The starting design was a 67-residue minibinder that laid three β-strands against its target, a bacterial protein containing the N-terminal TPP-binding domain of thiamine pyrophosphate enzymes. All structures and outcomes described here were computational predictions, and none was tested experimentally.

Target sequence: MAEATKQAQPIPAEMLYDALKAAGVTDVVAVPDTHVRSLIALMRSRDDMRFIQAATEDEAITLAAGLIVGGRTPLVQIQHAGLYACVNHLRGVAIEGQFPMLFMIGLLNRDPDRAPRDHFDSMVRHAEPLLDVFDVPHYLLDGPDDVGMIEVAMREAQERRGPVAVLIGEQTS

Starting binder sequence: SRAKLSVRKQPLPGTTYTMVVFALLSDDGDVKVVIMFVNMLDEDDIEAAEDELEEMQALEEEANANS

Computed backbone of the complex, before any changes:
Amino acid sequence: MAEATKQAQPIPAEMLYDALKAAGVTDVVAVPDTHVRSLIALMRSRDDMRFIQAATEDEAITLAAGLIVGGRTPLVQIQHAGLYACVNHLRGVAIEGQFPMLFMIGLLNRDPDRAPRDHFDSMVRHAEPLLDVFDVPHYLLDGPDDVGMIEVAMREAQERRGPVAVLIGEQTS
Amino acid sequence: SRAKLSVRKQPLPGTTYTMVVFALLSDDGDVKVVIMFVNMLDEDDIEAAEDELEEMQALEEEANANS
């Protein structure tokens, strides 16, 4: 065999949940998507994080800003299409308001054999470049070994007083 | 349930504007948020927004008590 094929490495929902809890997340503000369905189900079965469903991604940013003002520690959970839908609130609320806001962005239909920037689908391909336009730090979670970056990203958001994103590049299980 | 009003003023560097975030968080997890951009010299607008949020919270509590 001359070439190794990259194997898919699903991220256990329990590991994501535990990492969010360790990062101090108290509330998840989500526009529901299927990429993290297992995580959403887990959050709804437990009592130590609140789950708040937003109607739109820009509303999720607004709600998260208010939660931060109220002393909570939210996660904004959206898929990559939602990133495009909330660009103005990312700029005008999260960044300009200096909110330490962690985003978890699901890369739905991402081919795990390709870097997101090389992907044929524009929703995957442009997610990281869009974050770069606004100087938003981001980290790809490309398997269970990357879950520790969640706590790092939250700390960075707090230190920078601004948004930081983790991109979920694998399915959750 | 009880609700608590929290307010943050965030000056926007390089401008005369301040972002004011009003958050009304209830004990049961309900959240209502208003974000305003105001000139720093206009305290009456900030007070009016605070009054409106408190009024909305009171109306919601009254409606919930009748359910």

On the first strand, binder S6 and R8 rested against target V69, with R8 also reaching F99, and binder Q10 hydrogen-bonded to target Q98. Binder L12, in the following loop, touched target E96. The second strand (M19, V21, A23, L25) and the third (V31, V33, I35) covered a largely nonpolar target surface formed by the helix from T62 to G70, together with V93, G97 and F99. Between these strands, binder D27 made a backbone hydrogen bond with target R50. Each mutant carried one change to the binder and was compared with the reference, the best design up to that point.

S1G was predicted to bind much more tightly than the starting design. Neither serine nor glycine at the binder's N-terminus made a lasting contact with the target, so direct interactions did not explain the gain. The mutant became the reference, and G1 was carried forward.

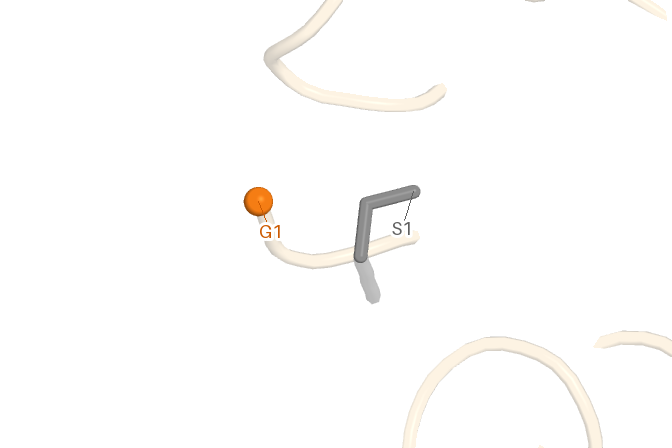
The S1G site, with no target residue near enough to draw; close-ups show the old side chain in gray, the new in orange and target residues in blue. These views use one predicted model apiece and draw its polar contacts as dashes; the description keeps to bonds found in a majority of the models.

A23K, on the second strand, was computed to be strongly unfavorable. The alanine had fitted against target G66 and V69, whereas the lysine mutant could not be placed reliably on the target. A glycine in a helix lets a partner come very close, and this spot probably had no room for a long, charged side chain.

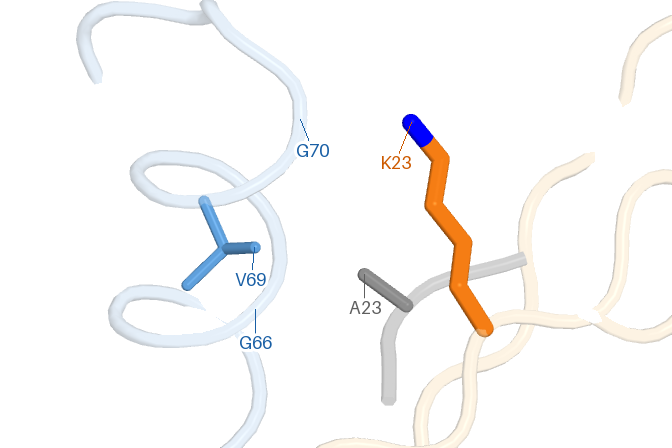
A23K beside target G66, V69 and G70.

A23R was predicted to diminish binding greatly. With arginine replacing the methyl group that had met target G66 and V69, no dependable binding mode emerged. As with lysine, the likely difficulty was forcing both bulk and charge against the helix.

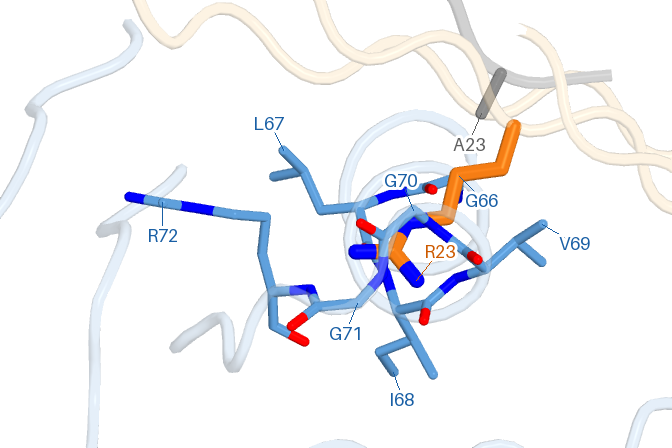
A23R overlaid on the reference pose, with target residues G66 to R72.

R8M, on the first strand, left predicted binding about the same and was not retained. In the reference, the arginine lay against target V69 and F99 and hydrogen-bonded to the backbone of target G97, but also sat near the like charge of target R161. Methionine kept the nonpolar contacts while shedding both the hydrogen bond and the repulsion. Those effects may have cancelled, or the long hydrocarbon portion of the side chain may have been what mattered most.

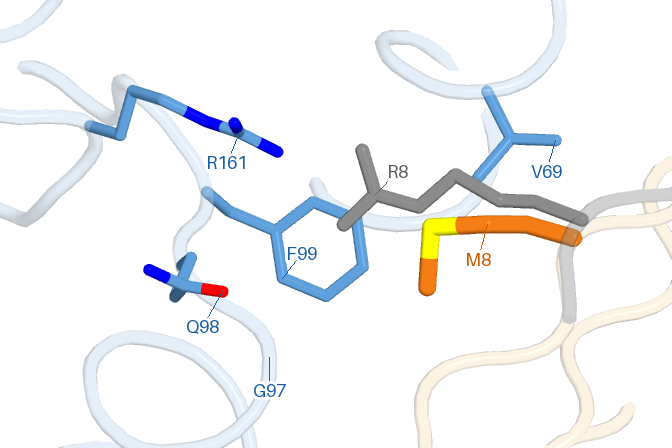
R8M among target V69, G97, Q98, F99 and R161.

The third-strand mutant I35T was predicted to bind more weakly. Isoleucine had nestled against target T62 and V93, but threonine only grazed T62, and binder V33 also lost its contact with that residue. Threonine is β-branched too, but smaller and more polar, so it probably left this patch underfilled.

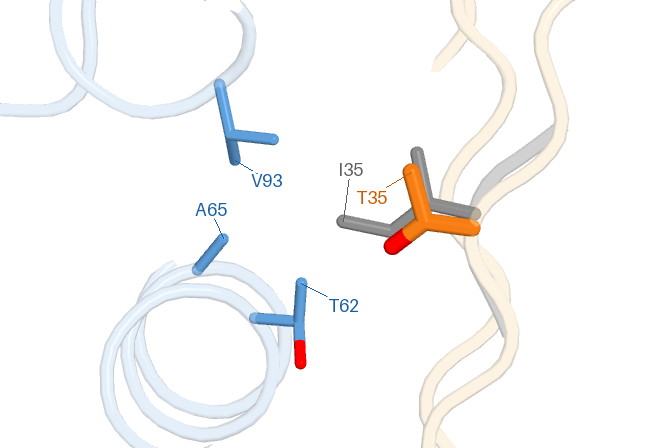
I35T with target T62, A65 and V93.

F37N, further along the same strand, was computed to be favorable. The phenylalanine had only brushed target G92 and V93, and the asparagine made no persistent contact. Elsewhere, binder V31 gained a contact with target L63, and binder R8 was no longer close to target R161. Removing a large ring that contributed little may have let the sheet settle better. The change was kept, making S1G/F37N the reference.

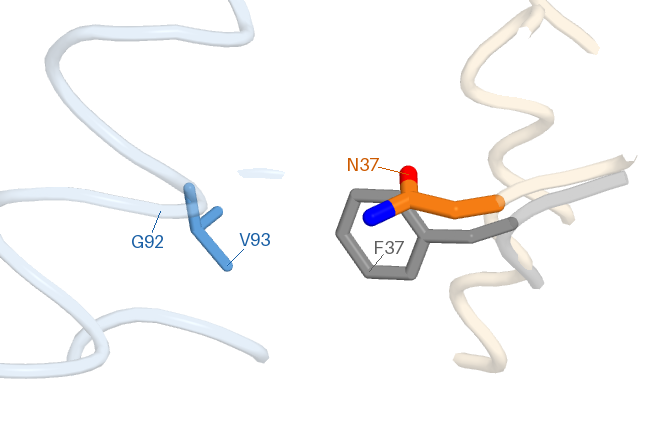
F37N near target G92 and V93.

D27W was predicted to weaken binding severely. This loop residue had formed a backbone hydrogen bond with target R50, and the tryptophan mutant had no well-defined position on the target. Such a bond does not itself require aspartate, so the cause may have been indirect. Aspartate suits tight turns, and a bulky indole could have distorted the loop or crowded the target.

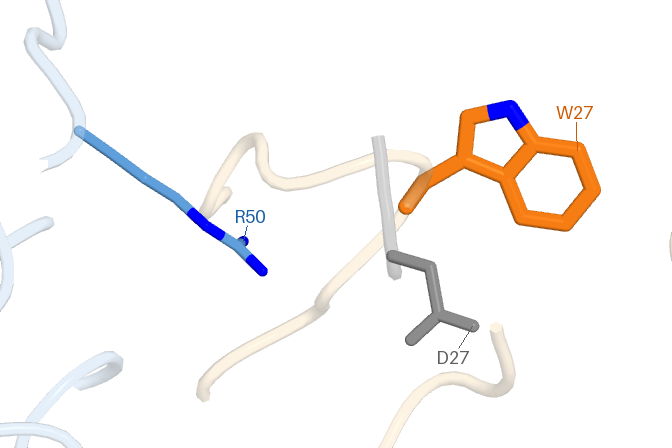
D27W superimposed on the reference pose, next to target R50.

For S6D, the computed effect was highly unfavorable. Serine had sat against target V69, while the aspartate mutant gave no trustworthy complex. A carboxylate is costly to strip of water, and a valine offers nothing to compensate, which plausibly accounted for the loss.

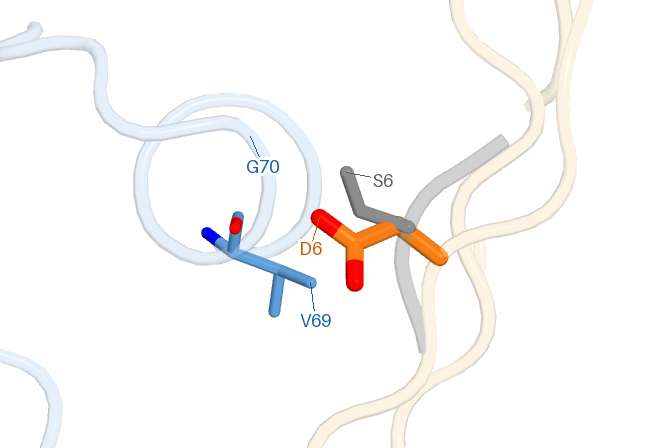
S6D alongside target V69 and G70.

M19E, on the second strand, was expected to diminish binding sharply. Methionine had lain over target G97, and with glutamate the placement of the binder became uncertain. Although the two side chains are similar in length, glutamate would have brought a charge to a surface flanked by target V93 and F99, probably without a partner to offset it.

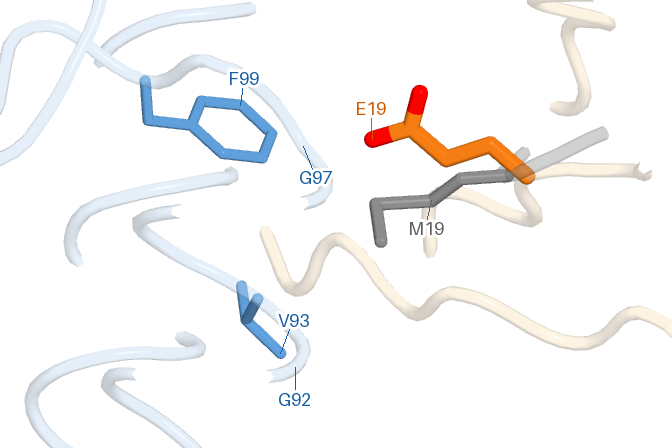
M19E laid onto the reference pose, with target G92, V93, G97 and F99.

S6Y made no appreciable difference to predicted binding, and serine was kept. The tyrosine rested on target G70 in place of the serine's contact with V69, apparently an even exchange. Since a large ring was accommodated here, the trouble with aspartate was more likely its charge than its size.

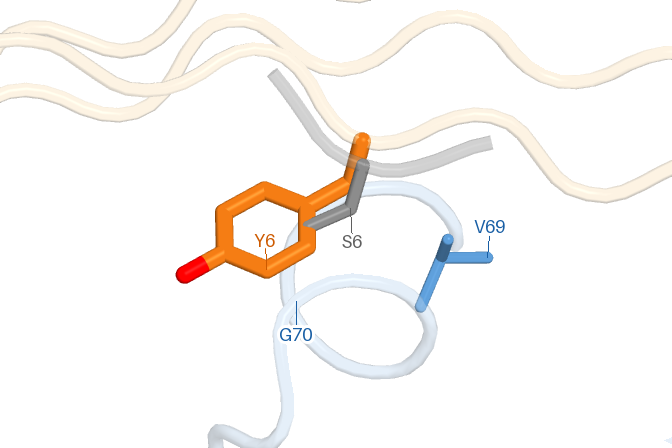
S6Y beside target V69 and G70.

N66Q was computed to be essentially neutral and was not adopted. This position, near the end of the binder's C-terminal helix, had no steady interaction with the target as either residue. Lengthening an amide side chain outside the interface gave little reason to expect an effect.

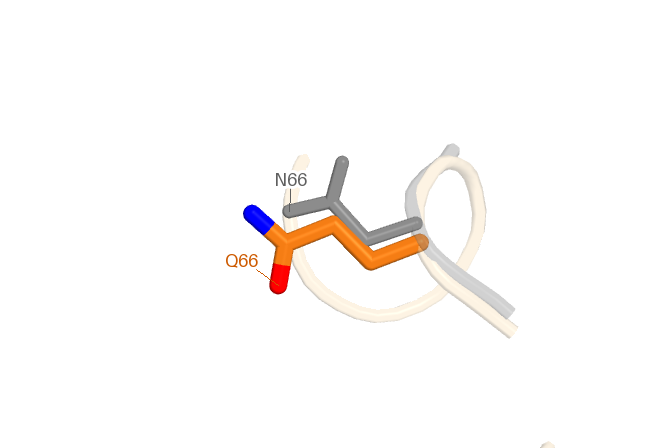
The N66Q site, with no target residue close enough to be shown.

L12N was predicted to bind far more weakly. In the reference, this loop leucine made only glancing contact with target E96, yet the asparagine mutant could not be docked with any certainty. So slight a contact did not explain the size of the loss. The leucine may instead have helped to shape the loop joining the first two strands.

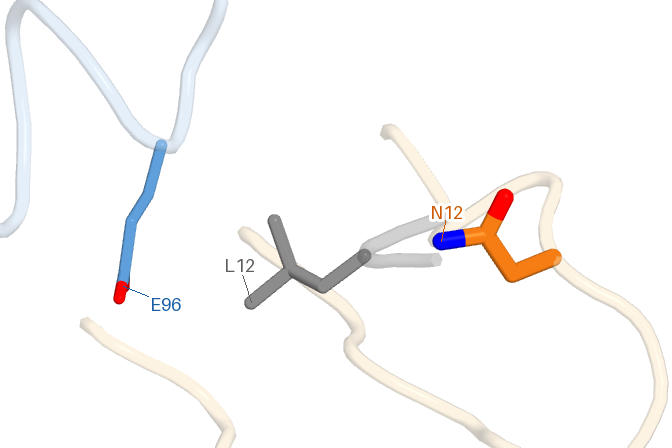
L12N overlaid on the reference pose, near target E96.

With S26T, at the end of the second strand, predicted binding was virtually unchanged, and the reference stood. Serine and threonine made the same backbone hydrogen bond with target R50, as might be expected of an interaction that uses the main chain. Binder V31 lost its contact with target L63 at no evident cost, which suggested that this contact alone was unlikely to explain the earlier gain from F37N.

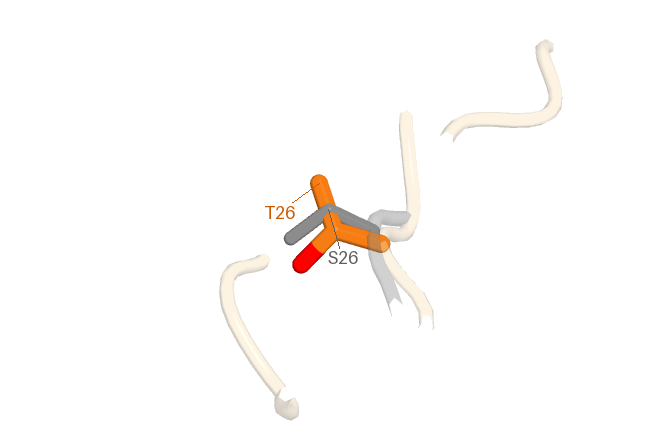
The S26T site, with no target residue within drawing range.

A23Q was computed to be very unfavorable. Alanine sat directly on target G66 in the current reference, and glutamine left the binder without a convincing placement. Because glutamine is uncharged, positive charge could not be the whole explanation at this position. Lysine, arginine and glutamine are all long and polar, and lack of space was the simplest reading of all three results.

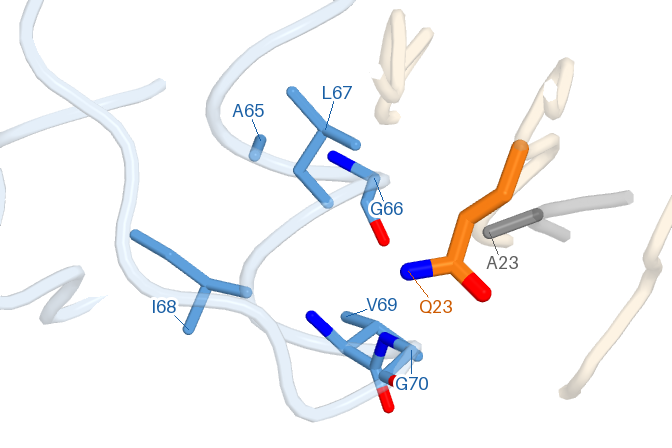
A23Q superimposed on the reference pose, with target residues A65 to G70.

R8N was predicted to reduce binding substantially. The arginine had contacted target V69 and F99 and hydrogen-bonded to the G97 backbone, whereas no reliable complex was obtained with asparagine. Asparagine can form hydrogen bonds, but it was probably too short and polar to cover the nonpolar pair that both arginine and methionine had reached.

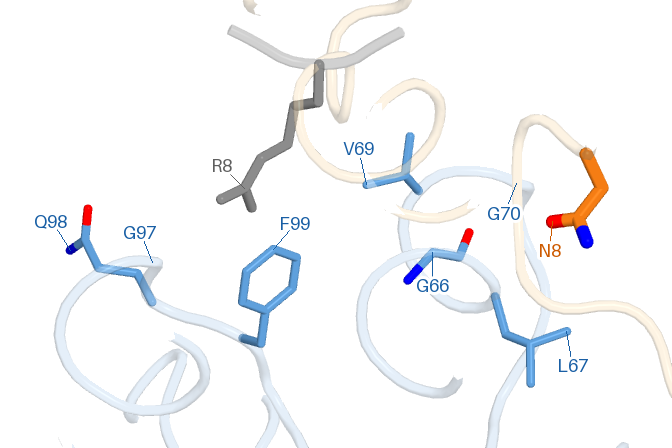
R8N laid onto the reference pose, with target residues including V69, G97 and F99.

The I35Y mutant was predicted to bind much more weakly. Tyrosine still lay against target T62 and V93, just as isoleucine had, so the contacts alone did not account for the result. Its rigid ring and hydroxyl may have fitted the space poorly. Taken with I35T, this pointed to a preference for a medium-sized aliphatic side chain.

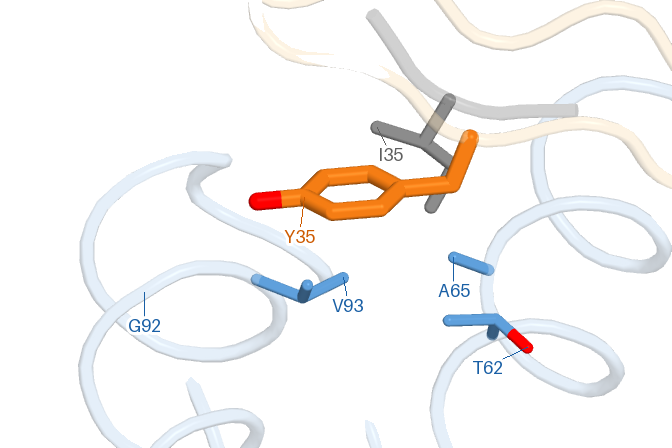
I35Y among target T62, A65, G92 and V93.

Q10Y, on the first strand, was computed to diminish binding heavily. Glutamine had hydrogen-bonded to target Q98, and the tyrosine mutant had no clearly defined binding mode. A flexible amide can both donate and accept hydrogen bonds, and the bulkier, stiffer phenol probably could not reproduce its geometry.

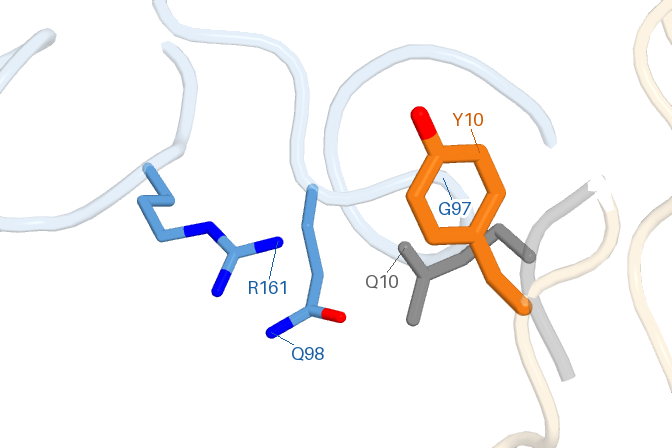
Q10Y overlaid on the reference pose, with target G97, Q98 and R161.

R8E was predicted to be markedly unfavorable. In place of the arginine's contacts with target V69, F99 and the G97 backbone, the mutant showed no credible arrangement on the target. A negative charge might have seemed suited to the neighborhood of target R161, but glutamate cannot donate a hydrogen bond to a backbone carbonyl and offers less hydrocarbon for V69 and F99. Across all the residues tried here, a long nonpolar stretch seemed the common requirement.

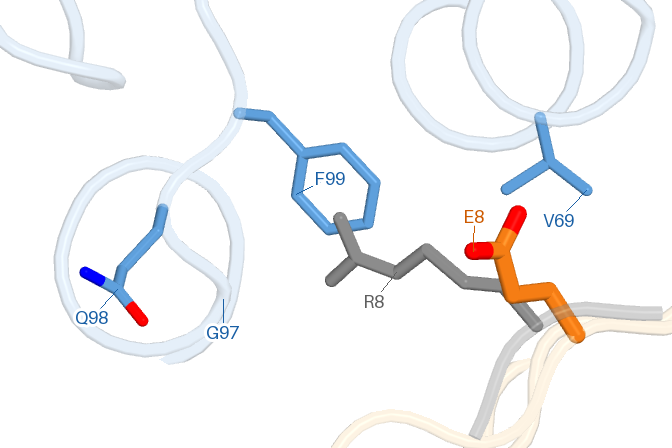
R8E with target V69, G97, Q98 and F99.

The best design overall was S1G/F37N, which was predicted to bind much more tightly than the starting design and had a confidently modelled interface. Neither retained residue made a steady contact with the target.

Final binder sequence: GRAKLSVRKQPLPGTTYTMVVFALLSDDGDVKVVIMNVNMLDEDDIEAAEDELEEMQALEEEANANS

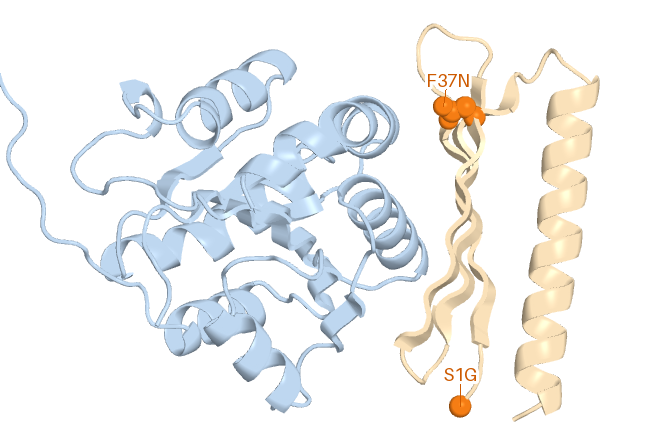
The whole final complex, with the target in pale blue, the binder in pale orange and the side chains that differ from the start as orange spheres.

For this target, the predictions favored a close-fitting, mostly nonpolar sheet with hydrogen bonds at its margins. At the center, they favored the small alanine at binder position 23, over target G66, and isoleucine at 35, against target T62 and V93. Binder M19 covered target G97, and position 8 did best with a long side chain, arginine or methionine, spanning target V69 and F99. Binder V21, L25, V31 and V33 completed the nonpolar face but were never varied. At the edges, the predictions supported keeping binder Q10 for target Q98, L12 in its loop, and D27, which joined serine or threonine at 26 in backbone hydrogen bonding with target R50. Position 6 accepted serine or tyrosine, and the small, polar asparagine was preferred to phenylalanine at 37.

The predictions disfavored long side chains at binder position 23, acidic residues at 6, 8 and 19, asparagine at 8 and 12, large aromatics at 10, 27 and 35, and the smaller, polar threonine at 35. They favored preserving the close fit of the central residues and seeking gains at positions with little or no direct contact, such as 1 and 37.